# Side chains at the interface of a minibinder and a plant phosphatase

The starting design is an 82-residue minibinder that lays its first and fourth helices against a protein-tyrosine-phosphatase from Pentapetalae. The target sequence may represent a single domain of that protein.

Target: MGYLVRENLFIGNISAAAEVLEGKEGSSDVTHVLSVLSSASISFFTEWRSSISIPTKEIRRVLARDVDAGDGPTSALSPEKIMYVLEYAGKDLKIVRMAVPIKDTEDENLLDYLECCLDFIEESRKQGAVLVHCFAGVSRSAAIIMAYLMRSERLSLEVENV

Starting design: MSERDRSMLRQFERVATVLLERTGVDPRPFESLFRALNNATSPREAARLLYRAARLARKVTKDPDAVEFFEEAAEYFYQAAQ

Computed backbone of the complex, before any changes:
């Protein structure tokens, strides 16, 4: 089960992600999933999904950025390392998933993916609710969420004491 | 083990099976491990069995994805055992 961090923003592990994908009656109205996984786990993400959740007619995997809008996001990371999946029920978009290949055993490539992760979280919260998750623990997801909150809430404290 | 733990094990087993089939690996050595996983009574036992599955995969295939997946699945249950 995912844990609420802020309005429309959740943190969890792969079990929390499985709950989102298994049913629309989940404990949350999650519509977007940011997965912080190793390359091995990302490559099998769609197979894990195929038998347990929302009936979908189309899964589009984008190893590169969505290029129809030009260069896409201004990010320091290589676009072909990101997995981006749109899941439909009929014509209705039901789940948007993005996965970034960040390993626990590597000195952090977190900074390389950080800006695109934060942009995904911000846009996802405008459209619905986002779960940010790792495979086993939550430490990489927590770091990303902390960075997001620093960027988005960095100065809500105004001099006028509101 | 909780119902949730068993649900996650079933999903991990499905993915692992697909990975092993890709490589043409004889599935019989893994069948006893999957049966033991199905009967595991604790997350610690599941983690131990999944690490054994990773070691077996390393011996029988050169595909790194299956090995890495078993190791991540084992880590999941190792964390749950704490």
């Amino acid at each position: 089960m995912g844990y609420l961090v802020r309005e429309n923003l959740f943190i969890g592990n792969i079990s929390a992600a499985a709950e989102v994908l298994e049913g629309k009656e989940g404990s949350s109205d999650v519509t977007h999933v940011l997965s912080v996984l190793s390359s091995a786990s990302i490559s099998f993400f769609t197979e894990w999904r195929s038998s347990i959740s929302i009936p979908t007619k189309e899964i589009r995997r984008v190893l590169a950025r969505d290029v129809d809008a030009g260069d896409g996001p201004t990010s320091a990371l290589s676009p072909e390392k990101i997995m981006y999946v749109l899941e439909y029920a009929g014509k209705d978009l039901k789940i948007v998933r993005m996965a970034v290949p960040i390993k626990d055993t590597e000195d952090e490539n977190l900074l390389d993916y950080l800006e695109c992760c934060l942009d995904f979280i911000e846009e996802s919260r405008k459209q619905g609710a986002v779960l940010v998750h790792c495979f086993a623990g939550v430490s990489r997801s927590a770091a990303i969420i902390m960075a997001y909150l620093m960027r988005s809430e960095r100065l809500s404290l105004e001099v006028e004491n509101v | 083990m909780s119902e949730r733990d068993r649900s996650m094990l079933r999903q991990f087993e499905r993915v692992a099976t697909v990975l092993l089939e890709r490589t043409g690996v004889d599935p019989r050595p893994f069948e006893s491990l999957f049966r033991a996983l199905n009967n595991a009574t604790s997350p610690r036992e599941a983690a131990r069995l999944l690490y054994r599955a990773a070691r077996l995969a390393r011996k029988v295939t050169k595909d790194p994805d299956a090995v890495e997946f078993f190791e991540e699945a084992a880590e999941y249950f190792y964390q749950a055992a704490q």

Every structure and every effect on binding described here is predicted by computer, not measured.

On binder helix 1, Arg4 forms a salt bridge with target Glu19, while Met8, Phe12, Val15 and Leu19 cover a hydrophobic patch made of target Ile14, Phe44, Trp48 and Phe135. On helix 4, Glu72 and Tyr76 lie against the target loop carrying Phe135. Each variant mutates the best design so far and is compared with it.

## 1. Binder positions 72 and 75

This variant changes glutamate 72 to alanine and glutamate 75 to phenylalanine. Glu72 hydrogen-bonds to target Ser38 and Ser41 and touches Phe135; Glu75 rests on target Ala136.

Computed binding goes down sharply, and the starting design stays. The variant has no reliable placement on the target, plausibly because alanine cannot hydrogen-bond to the serines, though the bulky phenylalanine may contribute.

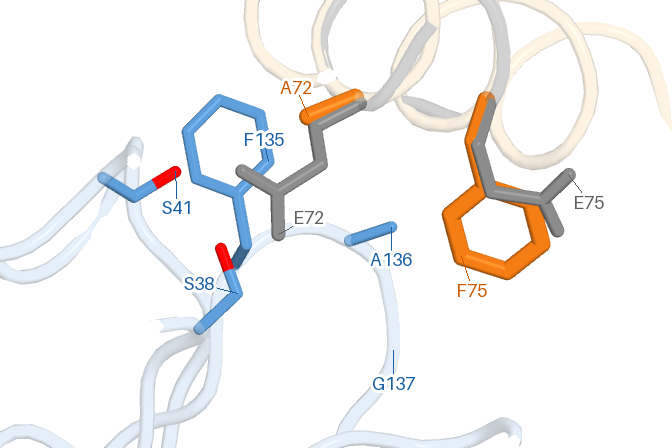
Glutamate 72 to alanine and glutamate 75 to phenylalanine, overlaid on the earlier pose near target Ser38, Ser41 and Ala136, with old side chains gray, new ones orange and target residues blue. Dashes in these pictures mark polar contacts in a single prediction; the text follows the consensus of the predictions, so the two can differ.

## 2. Binder positions 12 and 69

The mutations are phenylalanine 12 to histidine and phenylalanine 69 to tryptophan. Both original rings contact target Phe135.

The pair scores far below the starting design and is dropped. No dependable pose emerges. Histidine may be too polar for this hydrophobic patch, or tryptophan too large.

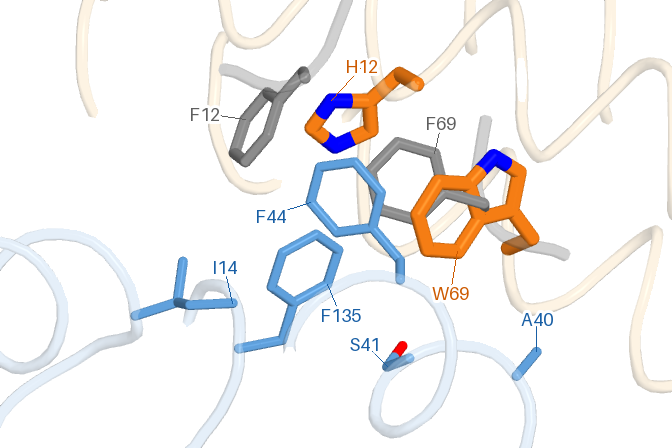
Phenylalanine 12 to histidine and phenylalanine 69 to tryptophan, near target Phe44 and Phe135.

## 3. Binder positions 12 and 79

Next come phenylalanine 12 to leucine and glutamine 79 to methionine. Phe12 leans on target Phe135, while Gln79 only grazes target Ala136.

Computed binding goes up, and both mutations carry forward. Leu12 touches target Phe44 and Phe135, and Met79 reaches target Val138, probably a better partner for methionine than for a polar amide. The binder also shifts: its Ser7 hydrogen-bonds to target Trp48, and its Met8 moves from target Ile14 and Ser15 to Phe44. Either mutation could underlie the gain.

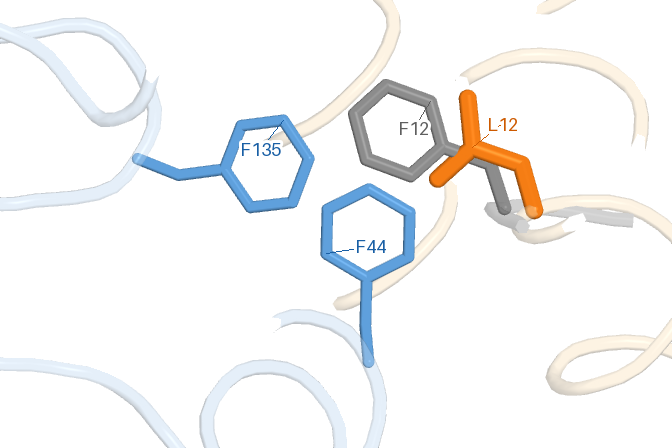
Phenylalanine 12 to leucine beside target Phe44 and Phe135, with the old binder overlaid on the new pose.

## 4. Binder positions 68 and 69

This variant pairs glutamate 68 to tyrosine with phenylalanine 69 to isoleucine. Glu68 forms a salt bridge with target Arg140, touches Lys103 and hydrogen-bonds to the backbone of the like-charged Asp104. Phe69 covers target Ala40, Ser41 and Phe44.

It scores below variant 3 and is set aside. Tyr68 merely brushes target Lys103 and Thr105, and Ile69 gives up target Ala40. Losing the glutamate's polar interactions is a likely cost.

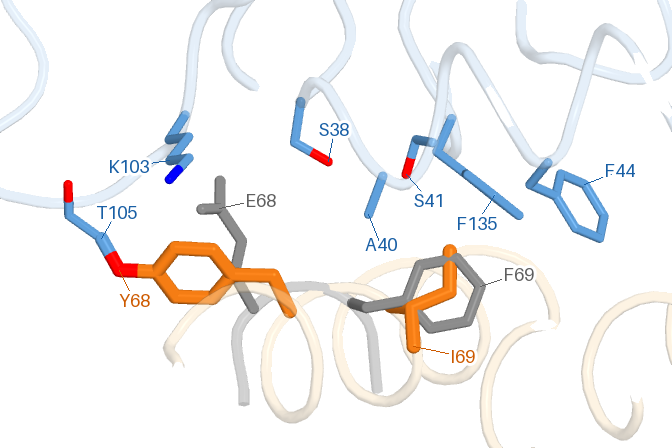
Glutamate 68 to tyrosine and phenylalanine 69 to isoleucine, near target Ser41, Phe44 and Lys103.

## 5. Binder positions 15 and 68

Here the mutations are valine 15 to phenylalanine and glutamate 68 to aspartate. Val15 touches target Phe44; Glu68 sits among target Lys103, Asp104 and Arg140.

The result scores above variant 3 and becomes the best design so far. Phe15 spreads across target Ser43, Phe44 and Glu47, and Asp68 forms a salt bridge with target Lys103. The ring may bury more surface, and the shorter acid may escape repulsion from target Asp104, but their effects cannot be separated.

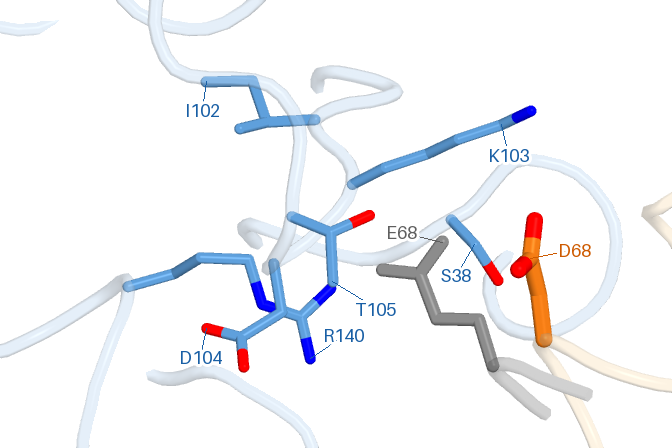
Glutamate 68 to aspartate, with target Lys103, Asp104 and Arg140.

## 6. Binder positions 15 and 19

The variant takes phenylalanine 15 to alanine and leucine 19 to histidine. Phe15 lies along target Ser43, Phe44 and Glu47, and Leu19 meets target Ala40.

Computed binding falls steeply, so variant 5 stands. Ala15 hardly reaches target Phe44, His19 finds no consistent partner, and the pose moves. Stripping hydrophobic bulk from helix 1 probably loosens its seat on the target.

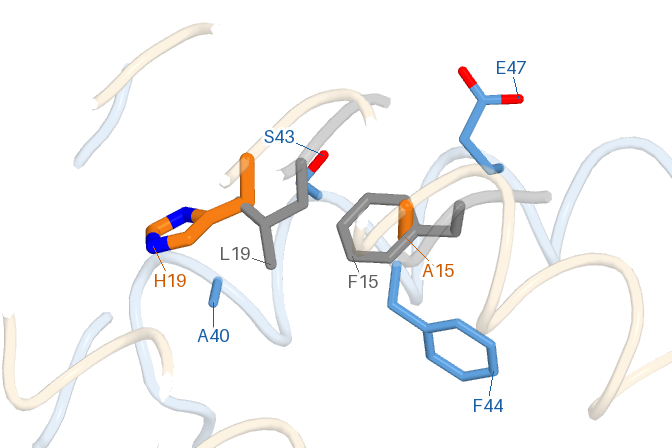
Phenylalanine 15 to alanine and leucine 19 to histidine, facing target Ala40, Ser43, Phe44 and Glu47.

## 7. Binder positions 4 and 69

This pair is arginine 4 to leucine and phenylalanine 69 to methionine. Arg4 now forms its salt bridge with target Glu22 and touches Ser15, Glu19 and Trp48. Phe69 contacts target Phe44 and Phe135.

Computed binding is essentially unchanged, and variant 5 is retained. Leu4 keeps target Ser15 and Trp48, while Met69 settles on target Ala40, Ser41 and Phe44. The salt bridge seems dispensable, unless the methionine offsets its loss.

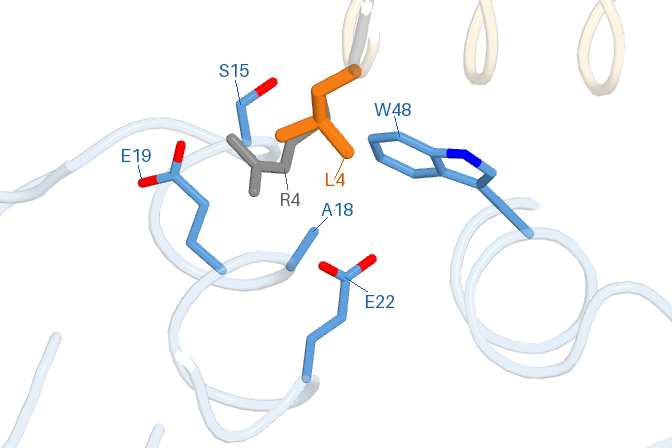
Arginine 4 to leucine, near target Ser15, Glu19, Glu22 and Trp48.

## 8. Binder positions 4 and 72

Two charges reverse: arginine 4 to glutamate and glutamate 72 to arginine. Arg4 pairs with target Glu22; Glu72 pairs with target Arg140 and hydrogen-bonds to Ser38 and Ser41.

The design scores below variant 5, and neither mutation is kept. Glu4 finds target Lys24 but sits close to the acidic Glu19 and Glu22. Arg72 bridges to target Asp104 and abandons the serines. The new salt bridges apparently do not repay the repulsion and lost hydrogen bonds.

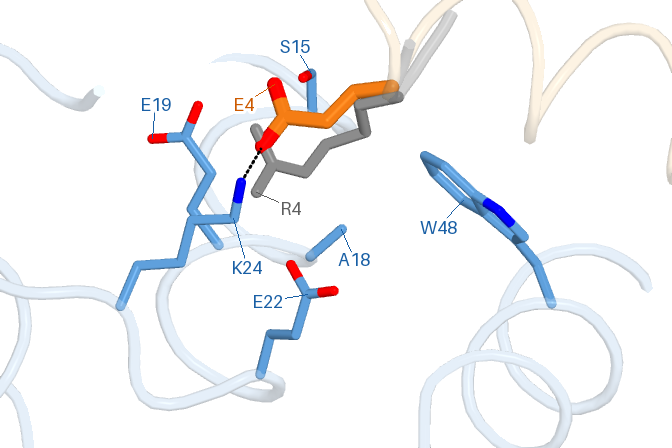
Arginine 4 to glutamate, among target Glu19, Glu22 and Lys24.

## 9. Binder positions 15 and 73

The mutations are phenylalanine 15 to tyrosine and alanine 73 to phenylalanine. Phe15 contacts target Ser43, Phe44 and Glu47, and Ala73 touches target Phe135.

Computed binding goes down, leaving variant 5 in place. Tyr15 keeps the same neighbors and Phe73 adds target Phe44, while binder Phe69 loses target Phe135. Crowding or an awkwardly placed hydroxyl is possible, but the contacts offer no clear explanation.

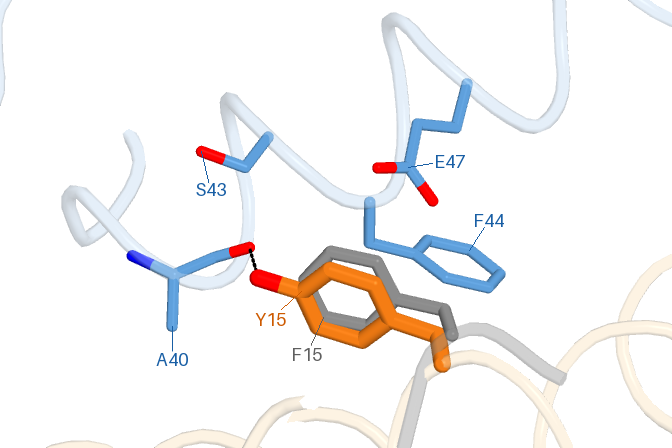
Phenylalanine 15 to tyrosine, against target Ser43, Phe44 and Glu47.

## 10. Binder positions 4 and 12

This variant combines arginine 4 to tryptophan with leucine 12 to phenylalanine, the starting residue there. Arg4 contacts target Ser15, Glu19, Glu22 and Trp48; Leu12 touches target Phe44.

It scores above variant 5, and both mutations carry forward. Trp4 gives up the salt bridge but keeps arginine's neighbors and adds target Ala18 and Ile52. Phe12 stays on target Phe44. Broader nonpolar contact by the indole ring is a plausible reason, though it is not tested alone.

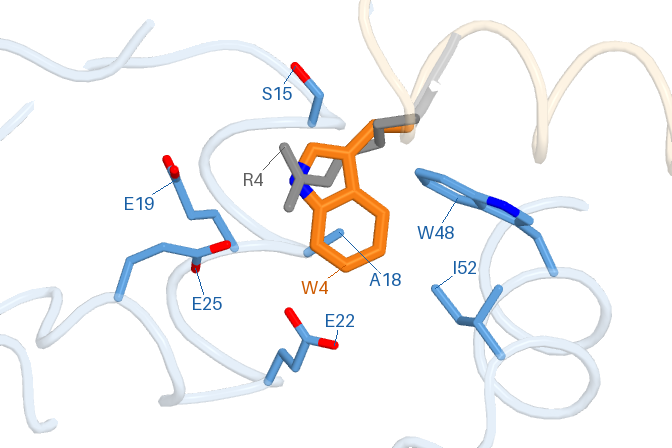
Arginine 4 to tryptophan, with target Ala18, Glu22, Trp48 and Ile52.

## 11. Binder positions 4 and 68

Next are tryptophan 4 to phenylalanine and aspartate 68 to tyrosine. Trp4 spans the target helices bearing Glu19 and Trp48, and Asp68 now rests against target Ser38.

The variant scores far below variant 10 and is discarded. Phe4 picks up target Ile14 and Phe45 but loses Glu19, Glu22 and Ile52. Tyr68 makes only glancing contact, as in variant 4. The smaller ring at 4, the missing acid at 68, or both may be responsible.

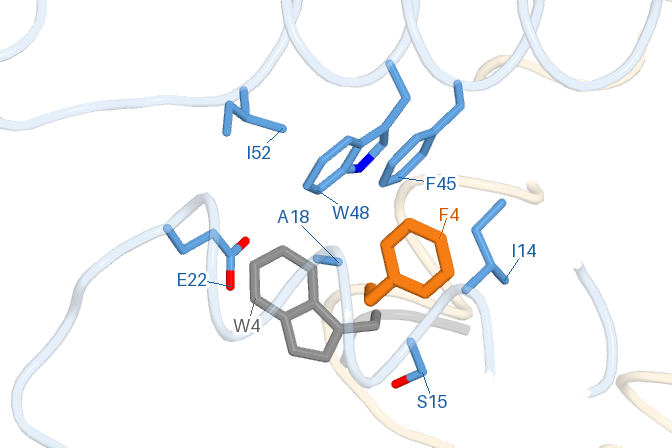
Tryptophan 4 to phenylalanine, near target Ile14, Phe45, Trp48 and Ile52.

## 12. Binder positions 15 and 72

The changes are phenylalanine 15 to tryptophan and glutamate 72 to arginine. Phe15 covers target Ser43, Phe44 and Glu47; Glu72 engages target Ser38, Ser41 and Arg140.

Computed binding drops a long way, and variant 10 stays. In a shifted pose, Trp15 meets target Ile14, Phe44, Phe45 and Trp48, while binder Trp4 loses target Trp48 and Ile52. Arg72 again pairs with target Asp104. The larger ring may displace helix 1 while the charge reversal unseats helix 4.

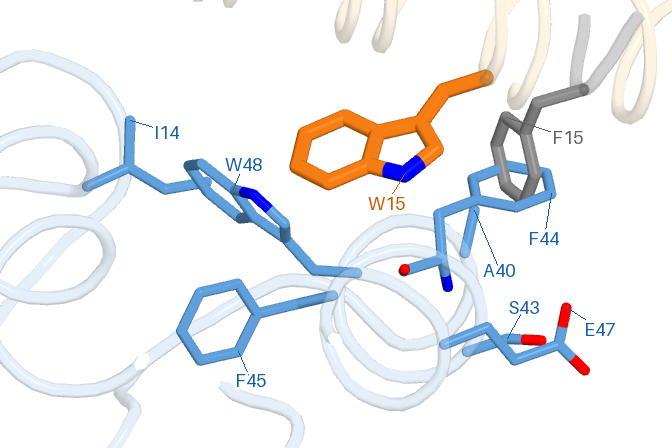
Phenylalanine 15 to tryptophan, with target Ile14, Phe44, Phe45 and Trp48.

## 13. Binder positions 15 and 72

This variant tries phenylalanine 15 to tyrosine with glutamate 72 to aspartate. Phe15 lies over target Phe44 and its neighbors, and Glu72 bonds to target Ser38, Ser41 and Arg140.

It scores far below the best design so far and is not kept. Tyr15 gains a hydrogen bond to the backbone of target Ala40, but Asp72 retains only target Phe135. Aspartate has the same charge yet, one carbon shorter, seems unable to reach glutamate's polar partners.

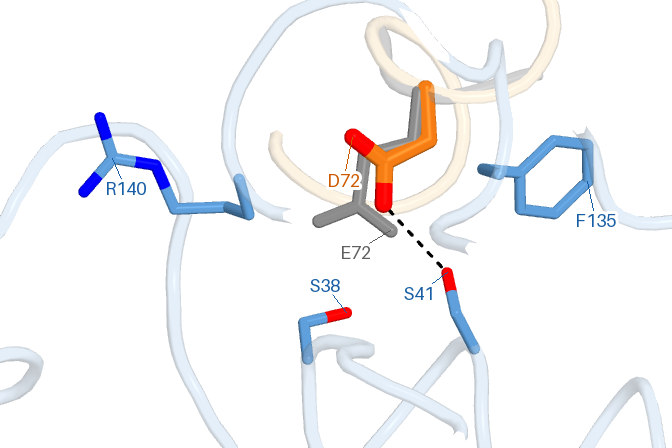
Glutamate 72 to aspartate, with target Ser38, Ser41, Phe135 and Arg140.

## 14. Binder positions 12 and 76

One hydroxyl is added and another removed: phenylalanine 12 to tyrosine and tyrosine 76 to phenylalanine. Phe12 touches target Phe44. Tyr76 hydrogen-bonds to target Ser15 and nestles among Asn13, Ile14, Phe135 and Ala136.

Computed binding goes down markedly, so variant 10 remains. Both rings keep their neighbors, but the hydrogen bond to target Ser15 disappears. That loss may explain the drop, as may burying a polar hydroxyl at position 12.

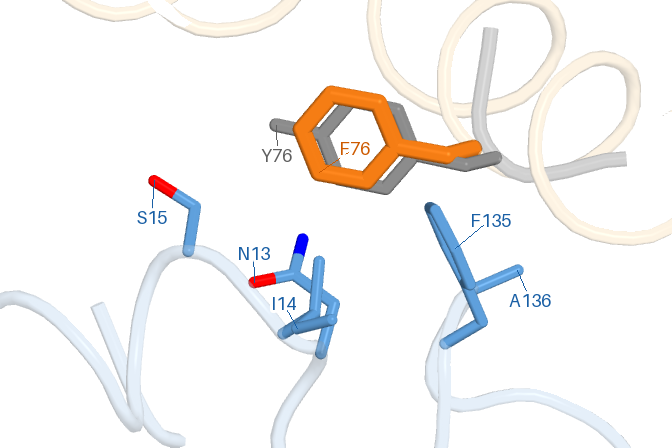
Tyrosine 76 to phenylalanine, among target Asn13, Ile14, Ser15, Phe135 and Ala136.

## 15. Binder positions 68 and 72

The mutations are aspartate 68 to methionine and glutamate 72 to glutamine. Asp68 touches target Ser38; Glu72 bonds to target Ser38, Ser41 and Arg140.

This pair scores far below variant 10 and is dropped, with no trustworthy pose predicted. Glutamine has glutamate's length and can still hydrogen-bond, which suggests that negative charge matters at one or both positions.

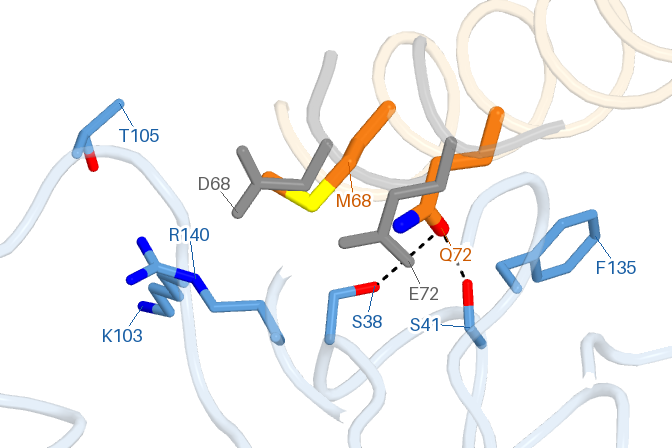
Aspartate 68 to methionine and glutamate 72 to glutamine, near target Ser38, Ser41, Lys103 and Arg140.

## 16. Binder positions 19 and 79

This variant changes leucine 19 to valine and methionine 79 to phenylalanine. Leu19 meets target Ala40, and Met79 meets target Val138.

A large fall in computed binding leaves variant 10 in place. Val19 makes no lasting contact, while Phe79 stays on target Val138. Valine may be too short and the ring too rigid, though these modest contact changes hardly explain the size of the fall.

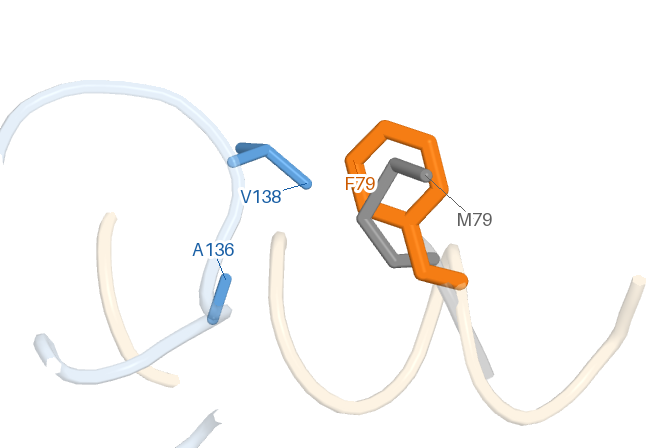
Methionine 79 to phenylalanine, beside target Ala136 and Val138.

## 17. Binder positions 73 and 75

The pair here is alanine 73 to tyrosine and glutamate 75 to isoleucine. Ala73 touches target Phe135; Glu75 lies on target Ala136 and Val138, near the like-charged Asp104.

The variant scores far below variant 10 and is not adopted. It cannot be placed with confidence, so the cause is uncertain. Tyrosine may overfill alanine's space, outweighing any relief of repulsion at position 75.

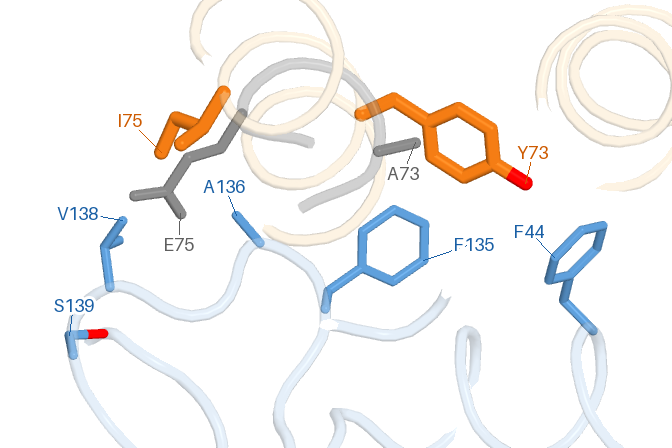
Alanine 73 to tyrosine and glutamate 75 to isoleucine, near target Phe44, Phe135, Ala136 and Val138.

## What this target wants from a binder

Variant 10 is the best design overall, with a confidently predicted interface and computed binding far above the start. It carries arginine 4 to tryptophan, valine 15 to phenylalanine, glutamate 68 to aspartate and glutamine 79 to methionine.

Final design: MSEWDRSMLRQFERFATVLLERTGVDPRPFESLFRALNNATSPREAARLLYRAARLARKVTKDPDAVDFFEEAAEYFYMAAQ

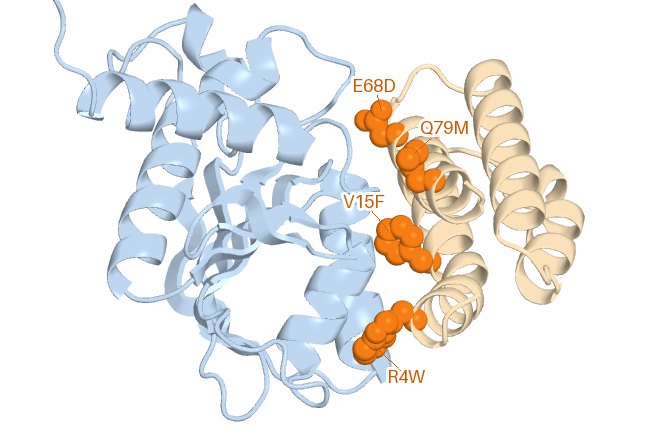
The final complex, with the target pale blue, the binder pale orange and side chains that differ from the start as orange spheres.

Because the mutations come in pairs, preferences at single positions are inferences. On binder helix 1, the predictions favor a well-fitted hydrophobic face: tryptophan at 4 reaching target Ala18, Trp48 and Ile52, methionine at 8 and phenylalanines at 12 and 15 around target Phe44, and leucine at 19 against target Ala40. Leucine also appears acceptable at 12.

On helix 4, they most consistently favor glutamate at 72, whose length and charge suit target Ser38, Ser41 and Arg140; every variant replacing it scores lower. They also favor an acid at 68, phenylalanine or perhaps methionine at 69, a small alanine at 73 against target Phe135, tyrosine at 76 hydrogen-bonding to target Ser15, and methionine at 79 on target Val138.

The predictions argue against polar rings at binder positions 12 and 19, against alanine, tyrosine or tryptophan at 15, and against bulky replacements at 68, 73 and 75. Added size appears useful only where it covers more of the target while leaving the polar contacts of binder Glu72 and Tyr76 intact.